Shaping a minibinder against peptide-methionine (R)-S-oxide reductase

How can a small helical protein hold on to a surface made mostly of loops? The site in question mixed aromatic rings and methionines with charged side chains and exposed backbone. A partner had to cover the greasy parts while repaying every polar group that it took away from water.

The target was peptide-methionine (R)-S-oxide reductase from Dikarya, possibly a single domain of it: MGSTASSQQAAPESFPKGMSNSEWRTKLNPEQFRILREKGTEMAGTGKYNKHYPKDGVYTCAGCDSPLYKASTKFDSGCGWPAFFDAIPGAIDRHSDISWGMERIEITCKSCGGHLGHVFKGEGFNNPTNERHCVNSVSINFDKDDAKI

The starting design was a minibinder of 64 residues: MLSEAQIQRIARSFAKELRKRGKSERDVTAVIKEIIKELAEDPMGQMLERNRKALVAATKRLMA

In silico complex, binder last:
């Protein structure tokens, strides 16, 4: 007779830095919540990191501050969102989907589950992985200090 | 640029959509442009635009 759905909604135990959605709402502004928690996408060309190419530093999850991408992996894809060709090892999870006969790979922060964007493979960019991690600026912050990784 | 296998998989999906809309080979370019335009604010739309010529060619071959 009993339901276990309520006891199974303890999201923080599923992620090292996870929180309930009510806690996220107090921490994140509305646009951050829409993108990180509700899988939104920022408008193309509007993100603060679109044309941001520092020599050094680390892009971190805007929700939980976990390191995600090194500045050295950022490249200009011409597509209107921040693009990276590789993530810091262990930083993200991938979730495959199919759209228009093509694999559409959602990426999330492994530490808190926050939605980051998507990976596209095999587009022929001149980079080591032939991948484009297309990441919302709202999902990340930038830290000049590489020592945190 | 996408691989030939990826181009063919997407082209099959486009051909299916064209047939569902009652379109023919002569409509391929216009319909693919329309689909890409509907995805203008989706990163996938940018990837499809980069490969548009190959996708049109492959879809036309499937619709012939």
């Amino acid at each position: 007779m009993g339901s276990t759905a309520s006891s199974q909604q303890a999201a923080p135990e599923s992620f090292p830095k996870g929180m309930s959605n009510s806690e996220w709402r107090t921490k994140l502004n509305p646009e951050q919540f829409r993108i990180l928690r509700e899988k939104g996408t920022e408008m193309a060309g509007t993100g603060k990191y679109n044309k941001h190419y520092p020599k050094d530093g680390v892009y971190t999850c805007a929700g939980c501050d976990s390191p995600l991408y090194k500045a050295s992996t950022k490249f200009d894809s011409g597509c209107g969102w921040p693009a990276f060709f590789d993530a810091i090892p262990g930083a993200i999870d991938r979730h495959s989907d199919i759209s228009w006969g093509m694999e559409r790979i959602e990426i999330t922060c492994k530490s808190c589950g926050g939605h980051l964007g998507h990976v596209f493979k095999g587009e022929g960019f001149n980079n080591p992985t032939n991948e484009r991690h297309c990441v919302n600026s709202v999902s990340i912050n930038f830290d000049k200090d590489d020592a945190k990784i | 640029m996408l691989s030939e296998a990826q181009i063919q998989r997407i082209a099959r999906s486009f051909a299916k959509e064209l047939r569902k809309r009652g379109k023919s080979e002569r409509d391929v370019t216009a319909v693919i442009k329309e689909i890409i335009k509907e995805l203008a604010e989706d990163p996938m739309g940018q990837m499809l635009e980069r490969n548009r010529k190959a996708l049109v060619a492959a879809t036309k071959r499937l619709m012939a």

Every structure and binding effect here was computed, and none was measured.

In the starting model, the binder's first two helices met the target loop carrying Trp100 and Met102, while its third helix lay against the target's Trp81, Met102 and Phe120. Each trial altered the best design so far, which I will call the parent. Changes always refer to binder residues.

The first trial was D42Q, in the loop before the third helix, where the binder's Asp42 formed a salt bridge with the target's Arg104. Relative to the parent, the change was predicted to disfavor complex formation. The variant could not be placed on the target with confidence. Glutamine is longer and neutral, so the lost charge pairing was a likely cause.

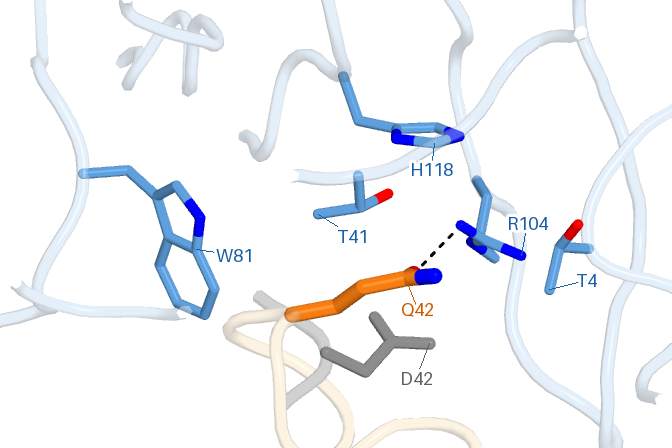
D42Q is shown near the target's Thr41, Trp81 and Arg104, with the old side chain in gray, the new one in orange and target residues in blue. The close-ups each come from a single predicted structure, whose polar contacts are dashed; only those that persist from model to model count as bonds in the text.

The second trial, D42Y, replaced the same salt-bridging aspartate with tyrosine. With this change, the binder was expected to bind less avidly, and again no reliable arrangement emerged. An amide and an aromatic ring had both fallen short, which suggested that the target's Arg104 wanted a carboxylate opposite it.

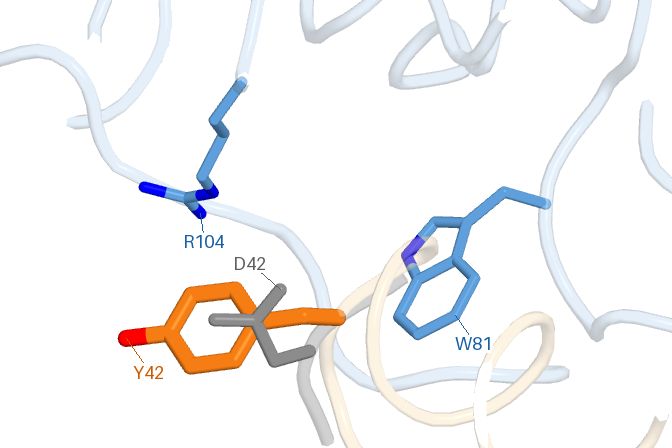
D42Y is overlaid on the parent's pose beside the target's Trp81 and Arg104.

Next came M47I in the third helix, where the binder's Met47 rested against the target's Met102 and Glu123. The M47I form gripped the target more tightly in the prediction and became the parent. Isoleucine kept both contacts and added the target's Phe120. Its branched, less flexible side chain probably fitted more snugly against that ring.

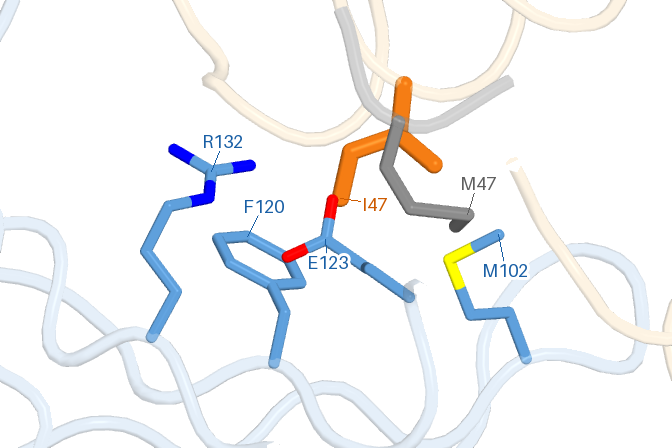
M47I is shown among the target's Met102, Phe120, Glu123 and Arg132.

The fourth trial was M44W, a turn earlier in that helix, where methionine lay among the target's Ser99, Met102, Arg104 and Phe120. Compared with the parent, it seemed in the calculation to disfavor the complex. Tryptophan kept those partners except Ser99, and the binder's Ile47 lost touch with the target's Met102. A rigid indole may have crowded a space that flexible methionine could follow.

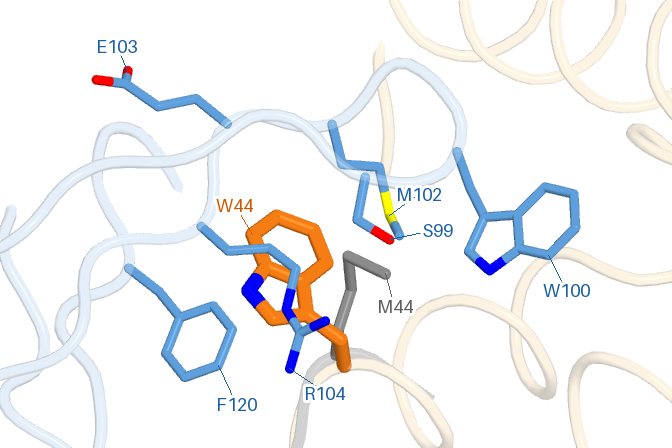
M44W is shown with the target's Ser99, Met102, Arg104 and Phe120.

The fifth trial combined Q6R and S13A in the first helix. In this parent, Gln6 only grazed the target's Lys121 and Gly122, and Ser13 sat against the target's Trp100. With both changes, the binder was predicted to bind less avidly. The arginine brushed Lys121 and the alanine still met Trp100, so the contacts offered little explanation, and neither change could be singled out.

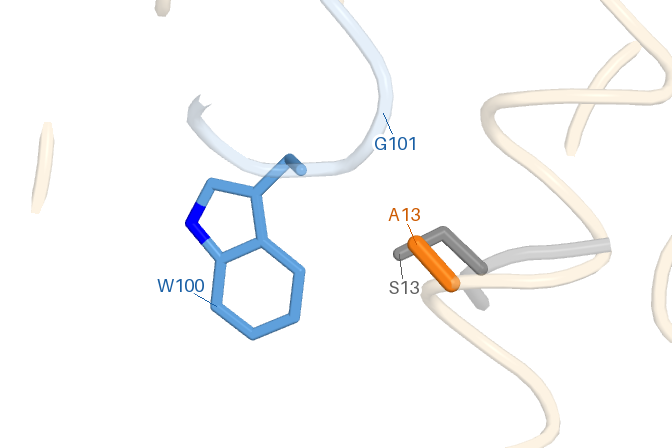
S13A is shown beside the target's Trp100 and Gly101.

The sixth trial made Q6R alone, replacing the glutamine that skimmed the target's Lys121 and Gly122. This form was modelled as gripping less tightly, and its position on the target was uncertain. Arginine was thus unhelpful in this parent even with serine retained, though no contact showed why.

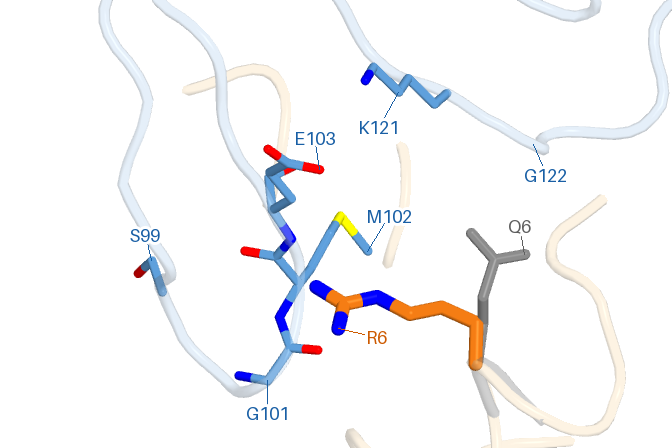
Q6R is overlaid on the parent's pose near the target's Met102, Lys121 and Gly122.

The seventh trial was F14R, in the first helix, where phenylalanine leaned on the target's Trp100. Relative to the parent, it was predicted to disfavor complex formation strongly. No dependable structure of the complex resulted. Presumably a flexible, charged side chain was a poor substitute for a nonpolar ring beside the indole.

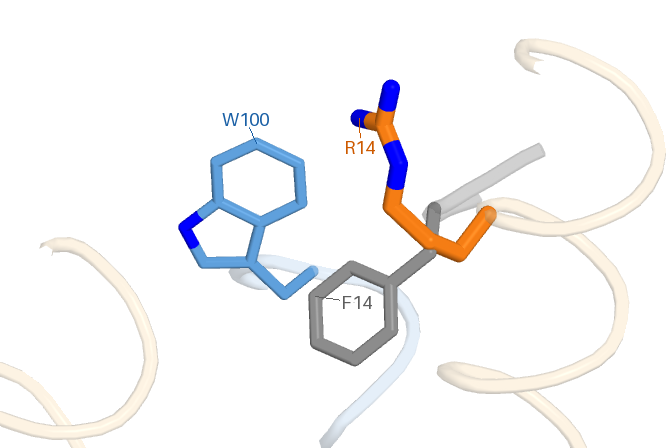
F14R is superimposed on the parent's pose next to the target's Trp100.

The eighth trial made S13A alone, at the serine touching the target's Trp100. With it, the binder was expected to bind far less avidly, and it had no convincing placement. In the starting model, this serine had hydrogen-bonded to the backbone of the target's Gly101, so its hydroxyl may have mattered. That bond was not evident in this parent, however, and the milder loss alongside Q6R remained unexplained.

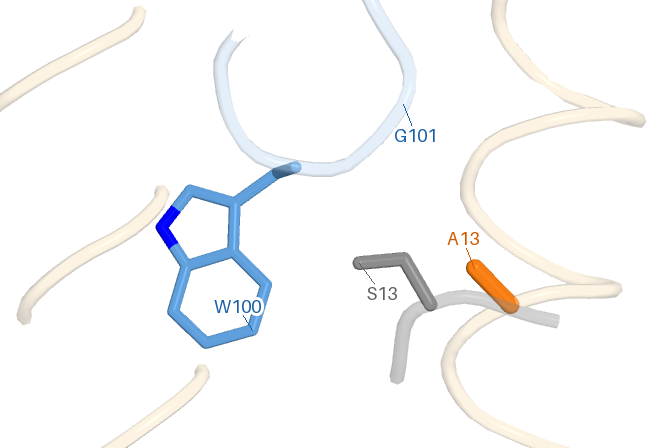
S13A is overlaid on the parent's pose by the target's Trp100 and Gly101.

The ninth trial was E41N, in the loop before the third helix, where the binder's Glu41 made a backbone hydrogen bond to the target's Thr41. The E41N form had a tighter predicted grip and was carried forward with M47I. Asparagine hydrogen-bonded to the backbone of the target's Glu42 and Ala44 and nestled against Met43 between them. A short amide can both donate and accept hydrogen bonds, which probably suited this exposed backbone. Removing a negative charge near Glu42 may also have helped.

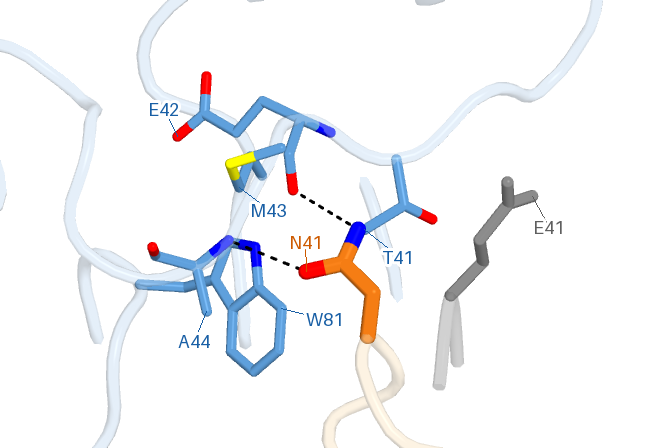
E41N is shown along the target's Thr41, Glu42, Met43 and Ala44.

The tenth trial paired P43M with I47E in the third helix. The proline touched the target's Trp81, Phe120 and Cys134, and the isoleucine its Met102, Phe120 and Glu123. Against the parent, the pair was computed to disfavor the complex greatly, leaving no trustworthy pose. Losing a compact ring at the start of the helix could have hurt, as could placing a carboxylate against nonpolar groups and Glu123. The trial did not separate these effects.

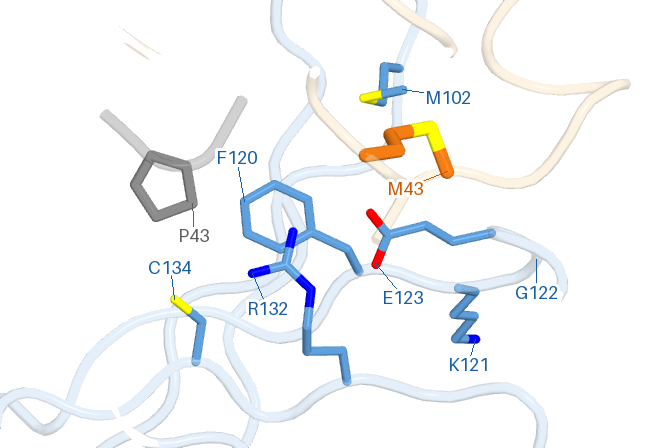
P43M is laid onto the parent's pose near the target's Phe120, Arg132 and Cys134.

The eleventh trial combined R9L and F14L in the first helix, where arginine just reached the target's Gly101 and phenylalanine met its Trp100. With these changes, the binder was predicted to bind much less avidly. Its Leu9 made no lasting contact, and its Leu14 touched the target's Met102 instead of Trp100. Together with F14R, this hinted that position 14 needed an aromatic ring, although R9L may have shared the blame.

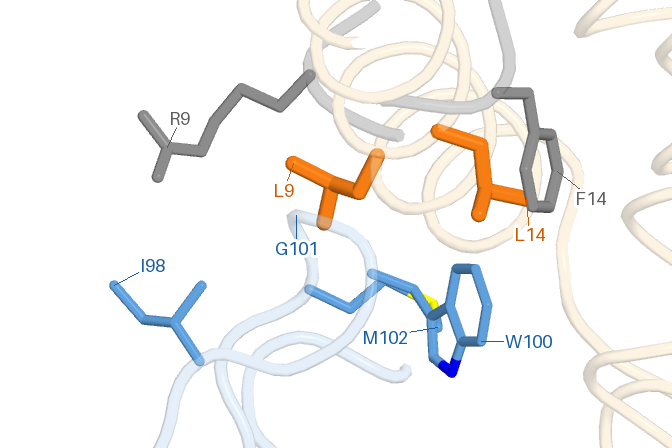
F14L and R9L are shown with the target's Trp100, Gly101 and Met102.

The twelfth trial was L2G, in the binder's amino-terminal tail, where leucine lightly brushed the target's Met102 and Gly122. The L2G form gripped far less tightly in the model. Glycine found no stable partner, the binder's Met1 and Gln6 lost hydrogen bonds to the backbone of the target's Glu123 and Lys121, and the binder's Met44 parted from the target's Phe120. Glycine probably loosened a tail that had helped position other contacts.

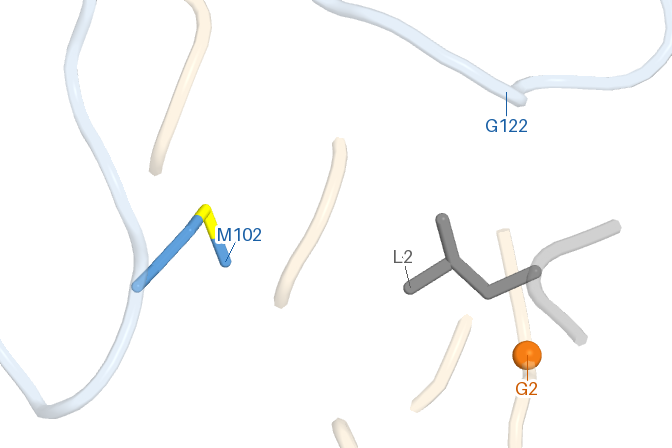
L2G is shown near the target's Met102 and Gly122.

The thirteenth trial joined E17Y in the first helix with L48F in the third. The glutamate lay against the target's Trp100, while the leucine had no consistent contact with the target. Relative to the parent, the pair was predicted to favor complex formation, and both changes were kept. Each new ring touched Trp100, plausibly enclosing the indole more fully, but their separate contributions were unknown.

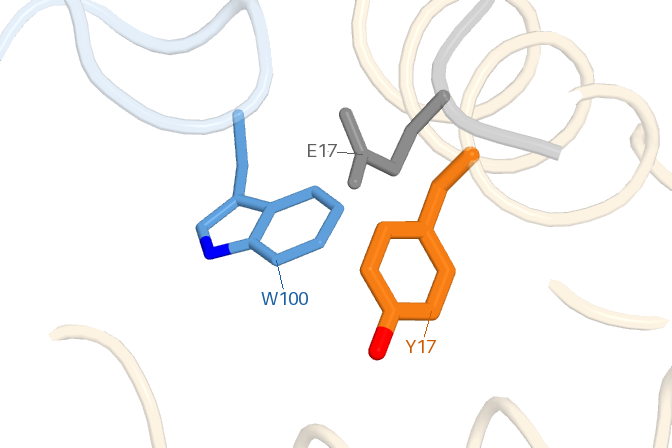
E17Y is shown beside the target's Trp100.

The fourteenth trial applied Q6R to this new parent, whose glutamine still grazed the target's Lys121 and Gly122. With it, the binder was expected to bind about as before, and the parent stayed. Arginine touched the same residues just as lightly. Elsewhere, the binder's Asn41 gained a hydrogen bond to the backbone of the target's Thr41, while the binder's Arg50 lost one to the target's Ser77, perhaps an even exchange.

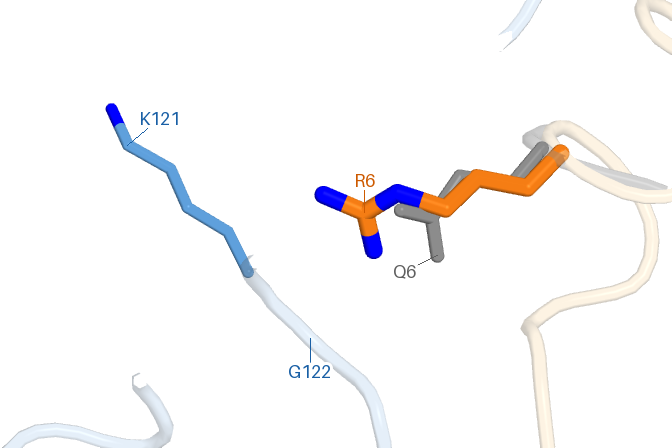
Q6R is shown next to the target's Lys121 and Gly122.

The fifteenth trial combined S3D with Q6R. The serine, in the binder's tail, had no persistent target contact, and the glutamine lay at the edge of the target's Lys121 and Gly122. This form was predicted to grip more tightly and became the parent. Its Asp3 skimmed the target's Gly122, its Arg6 hydrogen-bonded to the backbone of the target's Lys121, and its Leu2 settled against the target's Met102, although the bond to the target's Ser77 was again lost. Since Q6R alone had been neutral, S3D made the difference, at least with arginine present. Aspartate may have steadied the start of the first helix or oriented that arginine.

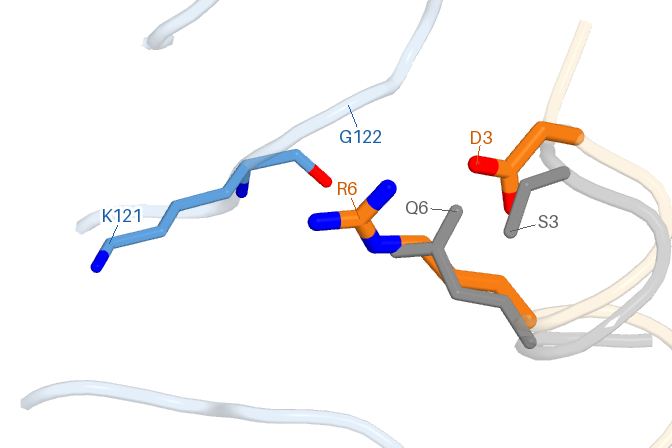
Q6R and S3D are shown by the target's Lys121 and Gly122.

The sixteenth trial paired S13N, at the serine against the target's Trp100, with I47V, at the isoleucine against its Met102, Phe120 and Glu123. Compared with the parent, the pair seemed in the prediction to disfavor the complex. Asparagine still touched Trp100, but valine no longer reached Glu123, and the binder's Asn41 lost its bond to the target's Glu42. Valine may have been too short or asparagine too bulky, but neither was tested alone.

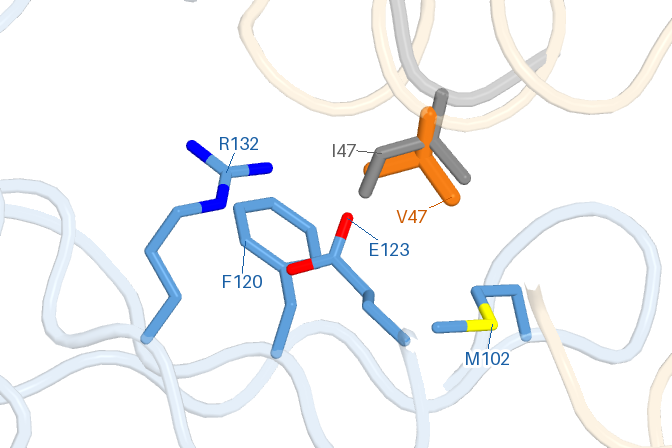
I47V is shown among the target's Met102, Phe120, Glu123 and Arg132.

The best design overall came from the fifteenth trial and carried S3D, Q6R, E17Y, E41N, M47I and L48F. Its interface was modelled with confidence, and it was predicted to bind far better than the start.

Its sequence was: MLDEARIQRIARSFAKYLRKRGKSERDVTAVIKEIIKELANDPMGQIFERNRKALVAATKRLMA

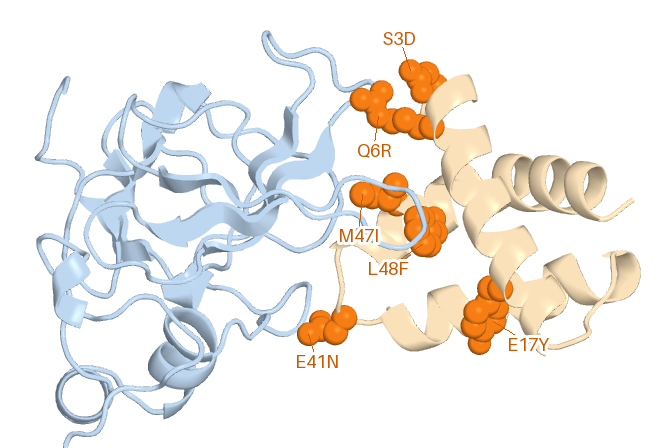
The whole final complex is shown with the target in pale blue, the binder in pale orange and the side chains that differ from the start as orange spheres.

So what did this target want? The predictions favored aromatic rings around its Trp100, supplied by the binder's Phe14 and, as a pair, Tyr17 and Phe48, with a small serine at position 13. Against the target's Trp81, Met102 and Phe120, they favored a nonpolar binder face of compact Pro43, flexible Met44 and branched Ile47.

Among the binder's polar positions, they favored a short amide at 41 for the target's exposed backbone and a carboxylate at 42 for the target's Arg104. Near the binder's amino terminus, they favored keeping Leu2, and rewarded Arg6 only in the company of Asp3. They argued against glycine at 2, alanine at 13, arginine at 14, loss of the charge at 42 and a bulky ring at 44, and, less certainly because these came paired with other changes, against an acidic or shorter side chain at 47.